The target was a DUF3284 domain-containing protein from Clostridium, possibly a single domain of it: MKASASLNYKVEEVFKVFIKAAKRDFKDFDKEDPIGCKIVKKIYSGSRPMECTVEITDYEENAKYEITTTYGDVSCKSTYSFIQKSDGITLINFEEDQGTKGLFSSGTLWLQRIMAKKQFKIRFNGLIEELSNQLKTYTDNVKKSTKESEEIQDN

The starting binder was a nanobody of 124 residues: DVQLVESGGGLVQPGGSLRLSCAASGFTSNNYFMGWFRQAPGKEREFIGAIDWDTGDTYYAVSEKGRFTISRDNSKNTLYLQMNSLRPEDTAVYYCAAVLFDPNSPYPIPPIYWGQGTLVTVSS

Computed backbone of the complex, before any changes:
């Protein structure tokens, strides 16, 4: 599954704001060596606990962020790439590869596969909307701080 | 907590009809799917069909199209499965299931919630 969106911001700004949000769940996030950072969570499917592992499996500053999610026998790779298209415009590509094991489809994966397809688009659109809002707030705060500094100096 | 409780199972003759119910509670929004699965002895669970609770769109497994109908009553938070022209091979435990949307989830495949199941036996 693949999706793309363009944002009217520099790639450094987009990546900085993106990573600030993405790393919140990784207590041991090391910006100099983020690959291998992981979260292990227990989640319930009905009354049965299962482990979910989310690991950063690839990282390139201003260019790439990849996580691999493992849940039971399912392994899914989520890859974000960031490309500066022109001055002040960033293309974000999102690719998610949901590996299939066994049947290919046990009966239990059928509904989850339908939901994963719907969730993929919703997750990406929600990410882009939230990222746009955070980028606007970041830019507005920089302008406000600069203007306040100039006003103080005009006395 | 999400809770799903199936009812309406029982013994029915071939060619008969049966309506299953799944009472749902613990949801905080309409952003979820609910659906029906079944499991015959010694087999894996098999998808029957589902409904998107937000849009009302329905999805059916190809093999069950035409005999089984999924419907809902929003006022009772209840999912239904109408089964017609039942055959002995429809004998199984029938499960209600739900999958919630989480647009901020770090996992691409959301967990699924299950009811306890209700037995349907189709036999002469």
């Amino acid at each position: 599954m693949k999706a793309s969106a363009s944002l009217n911001y520099k790639v450094e700004e987009v990546f900085k704001v993106f990573i600030k949000a993405a790393k919140r769940d990784f207590k041991d996030f090391d910006k100099e060596d983020p690959i291998g950072c992981k979260i292990v969570k227990k989640i319930y499917s009905g009354s049965r606990p299962m482990e979910c592992t989310v690991e950063i499996t690839d990282y390139e500053e201003n260019a790439k962020y990849e996580i691999t999610t493992t849940y039971g026998d399912v392994s899914c790779k989520s890859t974000y790439s960031f490309i500066q298209k022109s001055d002040g415009i960033t293309l974000i590509n999102f690719e998610e590869d949901q590996g299939t094991k066994g049947l290919f489809s046990s009966g239990t994966l059928w509904l989850q596969r339908i939901m994963a397809k719907k969730q993929f688009k919703i997750r990406f659109n929600g990410l882009i909307e939230e990222l746009s809002n955070q980028l606007k707030t970041y830019t507005d705060n920089v302008k406000k701080s600069t203007k306040e500094s100039e006003e103080i100096q005009d006395n | 907590d999400v809770q799903l409780v199936e009812s309406g199972g029982g013994l029915v003759q071939p060619g008969g009809s049966l309506r299953l119910s799944c009472a749902a509670s613990g949801f905080t929004s309409n952003n979820y799917f609910m659906g029906w699965f079944r499991q015959a002895p010694g087999k894996e669970r098999e998808f029957i069909g589902a409904i998107d609770w937000d849009t009302g769109d329905t999805y059916y497994a190809v093999s069950e199209k035409g005999r089984f109908t999924i419907s809902r009553d929003n006022s009772k938070n209840t999912l239904y499965l109408q089964m017609n022209s039942l055959r002995p091979e429809d004998t199984a435990v029938y499960y209600c299931a739900a999958v919630l949307f989480d647009p901020n989830s770090p996992y691409p495949i959301p967990p699924i919630y299950w009811g306890q199941g209700t037995l349907v036996t189709v036999s002469s």

The site combined a helical stretch of the target, from Trp110 to Arg123, with strands carrying Ile43, Cys52, Thr69 and Cys76. The binder's CDR1, CDR2 and framework lay mainly against the helix, while its long CDR3 loop touched both helix and strands. Numbering is sequential along each chain and follows no antibody scheme.

All structures and binding outcomes here were computed, and none was measured. Each round edited the best design so far, called the parent.

## Round 1

Taken together, Phe33Tyr in CDR1 and Phe101Tyr in CDR3 gave a variant predicted to bind about as tightly as the parent. Tyr33 kept target Ile114, Met115 and Lys118 but lost Leu111, while Tyr101 exchanged target Lys118 for Gln119. Both rings still lay against the helix, and their hydroxyls brought no evident benefit. Neither edit was kept.

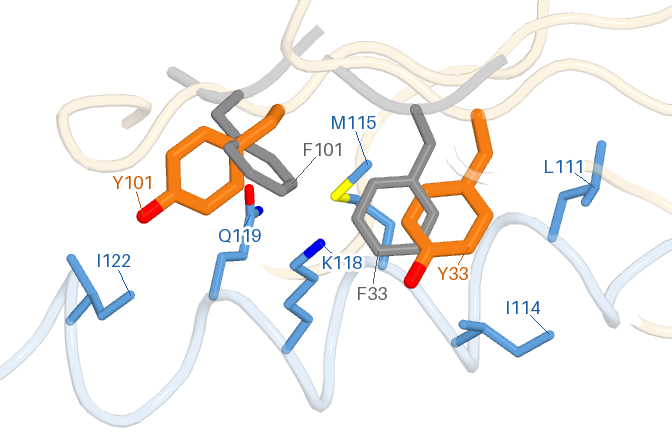
Phe33Tyr and Phe101Tyr near target Leu111, Met115, Lys118 and Ile122, with old side chains gray, new ones orange and target residues blue. These views use one predicted model apiece and draw its polar contacts as dashes; the description keeps to bonds found in a majority of the models.

## Round 2

Two edits were made in CDR3, Leu100Ile and Ser105Phe, and the predicted outcome was essentially no change. Like leucine, Ile100 only grazed target Met115 and Gln119. Phe105 traded the serine's faint contacts with target Gln119 and Arg123 for packing against Ile43. Elsewhere, binder Pro111 gained target Ser45, and binder Phe101 lost Lys118. Gains and losses may have cancelled, and the parent stayed.

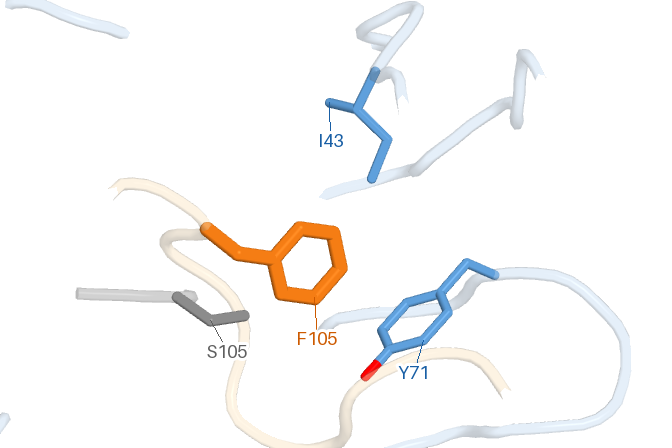
Ser105Phe near target Ile43 and Tyr71, with the old binder laid onto the new pose.

## Round 3

According to the model, Phe101Arg likely diminished binding. The phenylalanine had rested against target Met115, Lys118 and Ile122. The variant had no reliable pose, but replacing a hydrophobic ring with a positive charge beside a lysine was plausibly unfavorable. The edit was dropped.

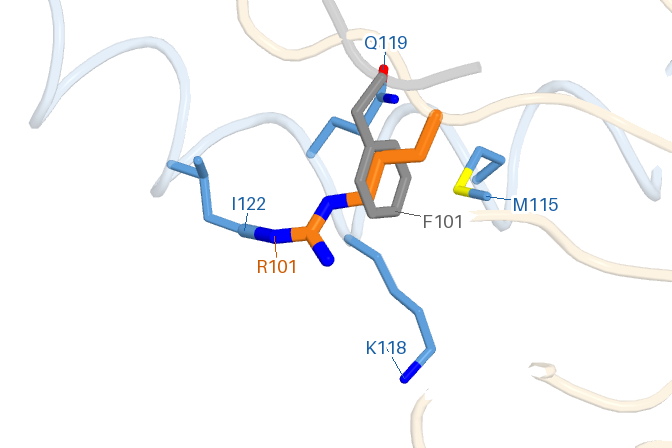
Phe101Arg with target Met115, Lys118, Gln119 and Ile122.

## Round 4

Predicted binding after Val99Ile, in CDR3, was weaker. Valine had touched target Leu111 and Met115. Isoleucine adds just one carbon, and without a trustworthy pose the contacts could not explain the decline. The parent was retained.

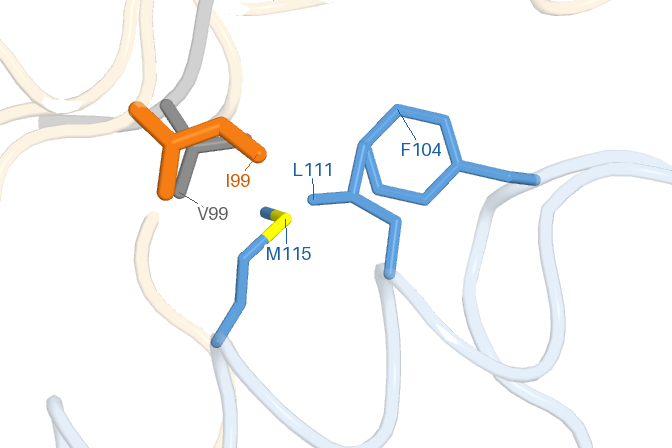
Val99Ile with target Phe104, Leu111 and Met115.

## Round 5

Taken alone, Pro108Leu in CDR3 gave a variant expected to bind less tightly than the parent. Proline had sat against the target's strands at Thr69, Cys76 and Glu96. The variant could not be placed with confidence, though proline's compact ring and restricted backbone may have suited this spot. Proline stayed.

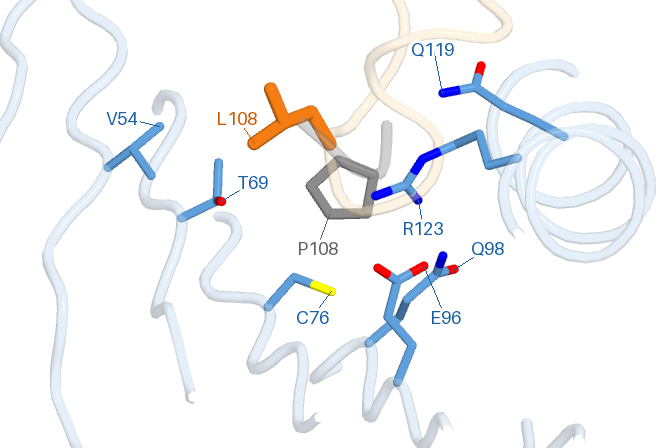
Pro108Leu laid onto the parent's pose, near target Thr69, Cys76 and Glu96.

## Round 6

The edit Thr55Glu was made in CDR2, and the computed outcome was about the same. Threonine had no stable target contact, and glutamate only brushed target Lys118, forming no salt bridge despite their opposite charges. Binder Tyr107 also lost target Cys52. The edit was not kept.

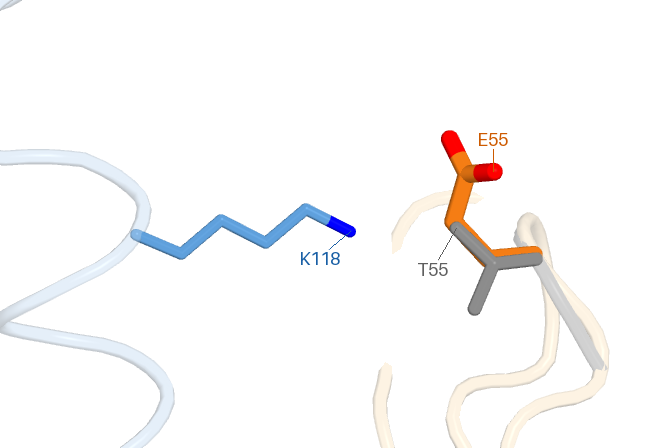
Thr55Glu near target Lys118, with the old binder laid onto the new pose.

## Round 7

By the model's account, Pro110Phe in CDR3 likely enhanced binding. Proline had touched target Met115 and made a backbone hydrogen bond to Gln112. Phenylalanine kept both and spread its packing across Gln112, Ala116 and Gln119, suggesting that the larger ring covered helix surface beyond proline's reach.

Binder Tyr107 also gained a hydrogen bond to target Asp25 and packing against Val54 and Ile67, although binder Phe33 and Phe101 lost some helix contacts. This variant became the parent.

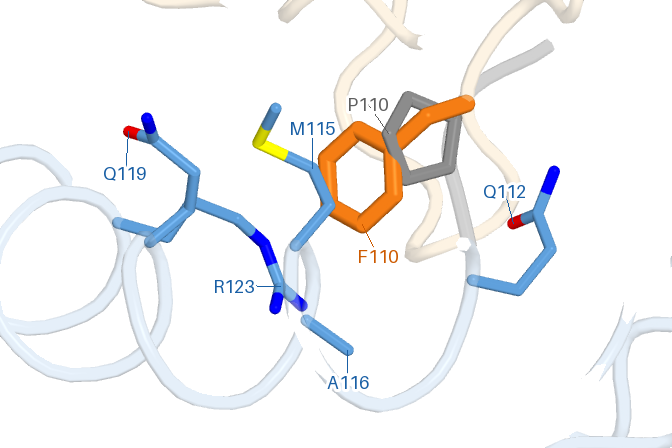
Pro110Phe with target Gln112, Met115, Ala116 and Gln119.

## Round 8

Modelled binding after Val99Ile and Asn104Gly, both in CDR3, was stronger. Ile99 kept target Leu111 and Met115 and added Gln112, while binder position 104 had no lasting contact before or after. Binder Phe110 gained a backbone hydrogen bond to target Tyr71, and binder Phe33 and Tyr113 picked up target Leu111 and Tyr44, respectively.

Val99Ile had fared worse in round 4, but here it had both a different parent and a companion edit, so this round could not assign credit. Both edits were carried forward.

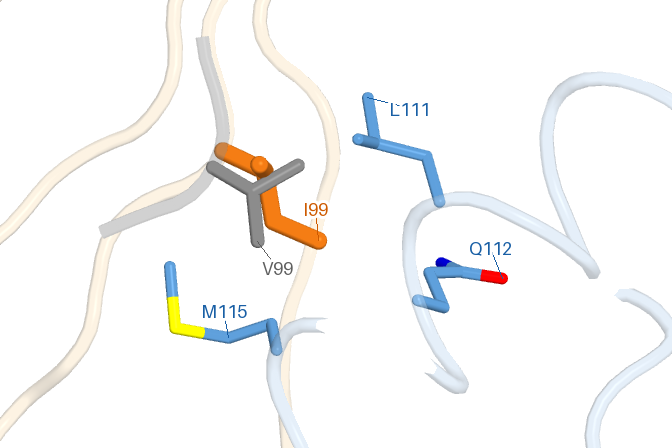
Val99Ile with target Leu111, Gln112 and Met115.

## Round 9

On its own, Ile109Phe in CDR3 was predicted to make binding far weaker than the parent's. Isoleucine had nestled among target Ile43, Cys52, Thr69 and Tyr71, whereas phenylalanine retained only Thr69 and Tyr71. Binder Phe110 lost its backbone bond to Tyr71, and binder Tyr113 its bond to the backbone of target Tyr44. A flat ring apparently fitted the strands less well than a branched chain, and it was discarded.

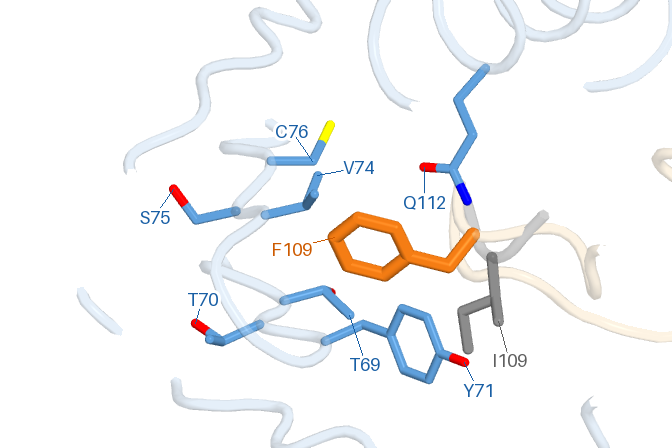
Ile109Phe with target Thr69, Tyr71, Val74 and Cys76.

## Round 10

The binder received Phe110Glu, and the predicted outcome was a decline. Glutamate touched and hydrogen-bonded to target Gln119, but gave up packing against Met115 and Ala116 and backbone bonds to Tyr71 and Gln112. A charged group seemed a poor substitute for a ring on this largely nonpolar patch. Phe110 stayed.

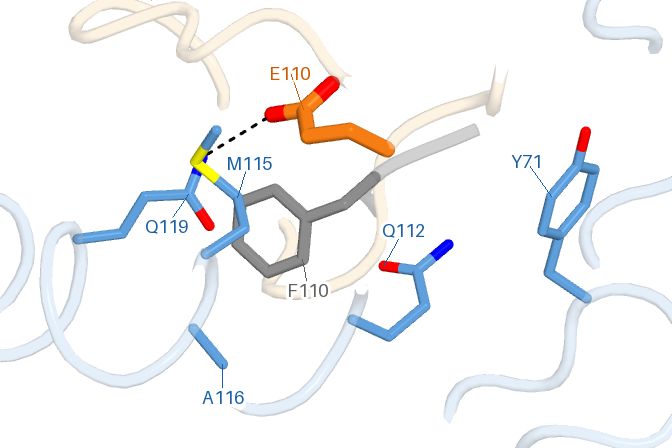
Phe110Glu with target Tyr71, Gln112, Met115, Ala116 and Gln119.

## Round 11

The model indicated that the reversion Gly104Asn likely diminished binding. Neither residue held a steady target contact, yet binder Tyr107 shifted from target Ile39 to Lys41, binder Pro108 lost Thr69, and binder Phe110 lost its bond to Tyr71. This isolated a benefit from glycine, which was retained. Glycine permits backbone angles that other residues find costly, so it may have helped the loop settle.

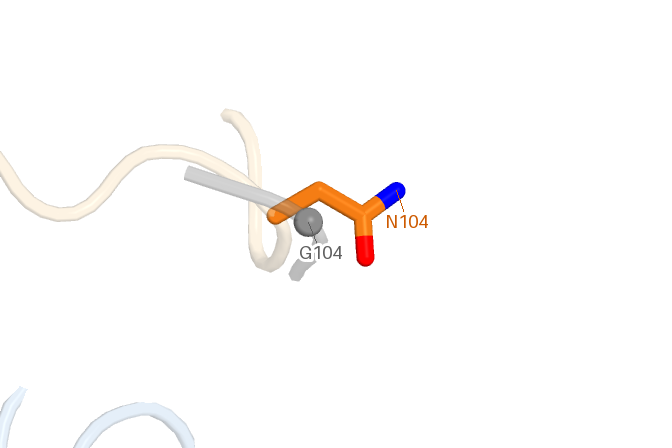
Gly104Asn, with no target residue close enough to be drawn.

## Round 12

Computed binding after Ser105Glu was about the same. Serine had skimmed target Arg123, whereas glutamate formed a salt bridge with target Lys41. Such a bridge may only repay the cost of drawing charges away from water. The parent was unchanged.

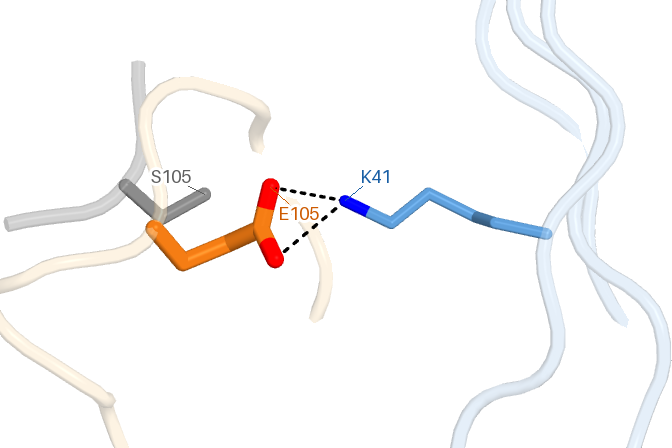
Ser105Glu with target Lys41.

## Round 13

Taken alone, Pro111Met in CDR3 gave a variant predicted to bind more tightly than the parent. Proline had packed against target Ile43, and methionine only grazed Tyr44, so the local contacts did not explain the gain.

The binder's framework contacts changed, however. Phe37 met target Phe104, Phe47 met target Thr108, and Arg45 made a backbone hydrogen bond to target Ser105. In CDR1, Phe33 lost target Leu111 and Ile114. Removing proline's constraint may have let the nanobody reseat. This variant became the parent.

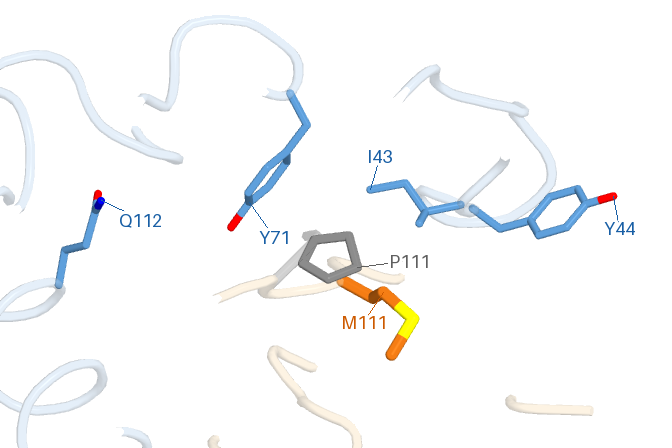
Pro111Met with target Ile43, Tyr44, Tyr71 and Gln112.

## Round 14

Two edits were made, Pro108Leu and Phe110Pro, and the modelled outcome was a large decline. Leu108 kept target Cys76 and gained Gln98 but lost Thr69, Glu96 and Arg123. Pro110 kept only target Leu103, losing the helix packing and the bond to Tyr71. Rounds 5 and 7 suggested that both edits contributed, in unknown shares. Neither was kept.

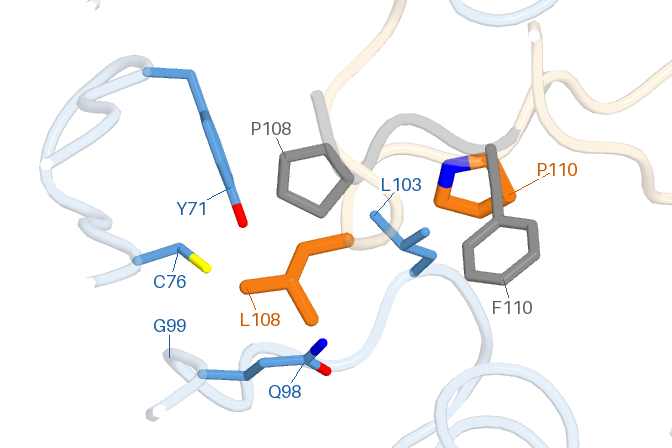
Pro108Leu and Phe110Pro near target Tyr71, Cys76, Gln98 and Leu103, with the old binder laid onto the new pose.

## Round 15

According to the model, Ile109Phe, now on the Met111 parent, likely diminished binding. This time the ring preserved isoleucine's contacts, including a backbone bond to target Gln119. As in round 9, however, binder Phe110 lost its bond to target Tyr71, and binder Tyr107 moved from target Ile39 to Lys41. The recurring cost therefore seemed to be disturbance of the neighbors. Isoleucine stayed.

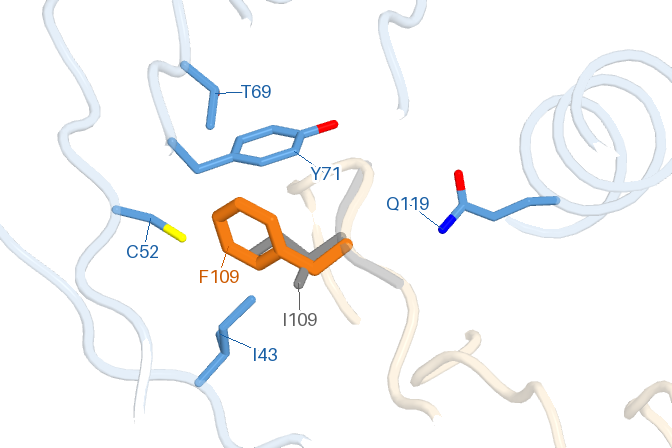
Ile109Phe with target Ile43, Cys52, Thr69, Tyr71 and Gln119.

## Round 16

Predicted binding after Phe101Glu was far weaker. Glutamate kept target Gln119 and formed a salt bridge with Arg123, but lost Ile122. Backbone bonds from binder Pro106 to target Arg123 and from binder Arg45 to target Ser105 also disappeared. With tyrosine tolerated and both charges disfavored, position 101 appeared to need aromatic packing. The edit was dropped.

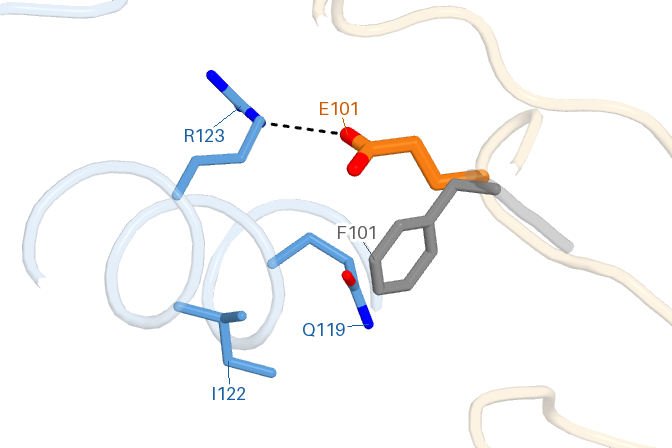
Phe101Glu with target Gln119, Ile122 and Arg123.

## Round 17

By itself, Pro108Arg gave a variant expected to bind much less tightly than the parent. Arginine kept target Cys76 and Glu96, added Gln98 and a backbone bond to Tyr71, and lost Thr69 and Arg123. Beside it, binder Ile109 lost target Thr69 and Tyr71, and binder Phe110 lost its own bond to Tyr71. The long, charged chain probably displaced the loop, and the parent stood.

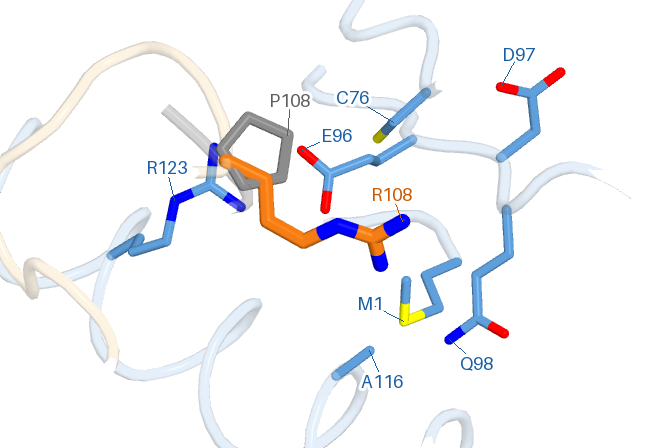
Pro108Arg with target Cys76, Glu96, Gln98 and Arg123.

## The final design and what the target favored

The best design carried Val99Ile, Asn104Gly, Pro110Phe and Pro111Met: DVQLVESGGGLVQPGGSLRLSCAASGFTSNNYFMGWFRQAPGKEREFIGAIDWDTGDTYYAVSEKGRFTISRDNSKNTLYLQMNSLRPEDTAVYYCAAILFDPGSPYPIFMIYWGQGTLVTVSS

It was predicted to bind far better than the starting nanobody, with a confidently modelled interface.

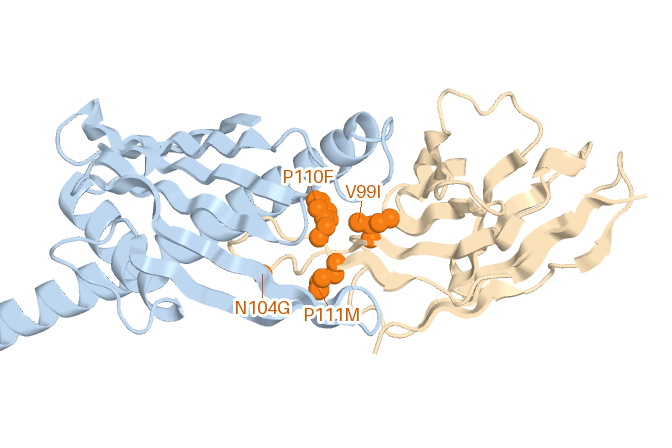
The final complex, with the target pale blue, the binder pale orange and side chains that differ from the start as orange spheres.

The predictions favored a largely hydrophobic CDR3 spanning the target's strands and helix, centered on binder positions 107 to 110. Tyr107, never edited, bonded to target Asp25 and lay against Ile39, Val54 and Ile67. The preferred side chains beside it were compact proline at 108, branched isoleucine at 109 and broad phenylalanine at 110, whose backbone bond to target Tyr71 vanished in several disfavored variants.

Elsewhere in the binder, the predictions favored an aromatic ring at 101, glycine at 104 and methionine over proline at 111, the last two probably acting through loop shape. Ile99 touched target Phe104 and Met115, but its own benefit was never established. Binder Asp52 and Asp54 paired with target Lys118, and binder Phe47 and Tyr59 covered target Trp110 and Leu111, though these positions went untested.

The changes to avoid were charge at 101, leucine or arginine at 108, phenylalanine at 109, and glutamate or proline at 110. New salt bridges from 101 or 105 brought no predicted gain, and well-fitted nonpolar packing appeared to matter more.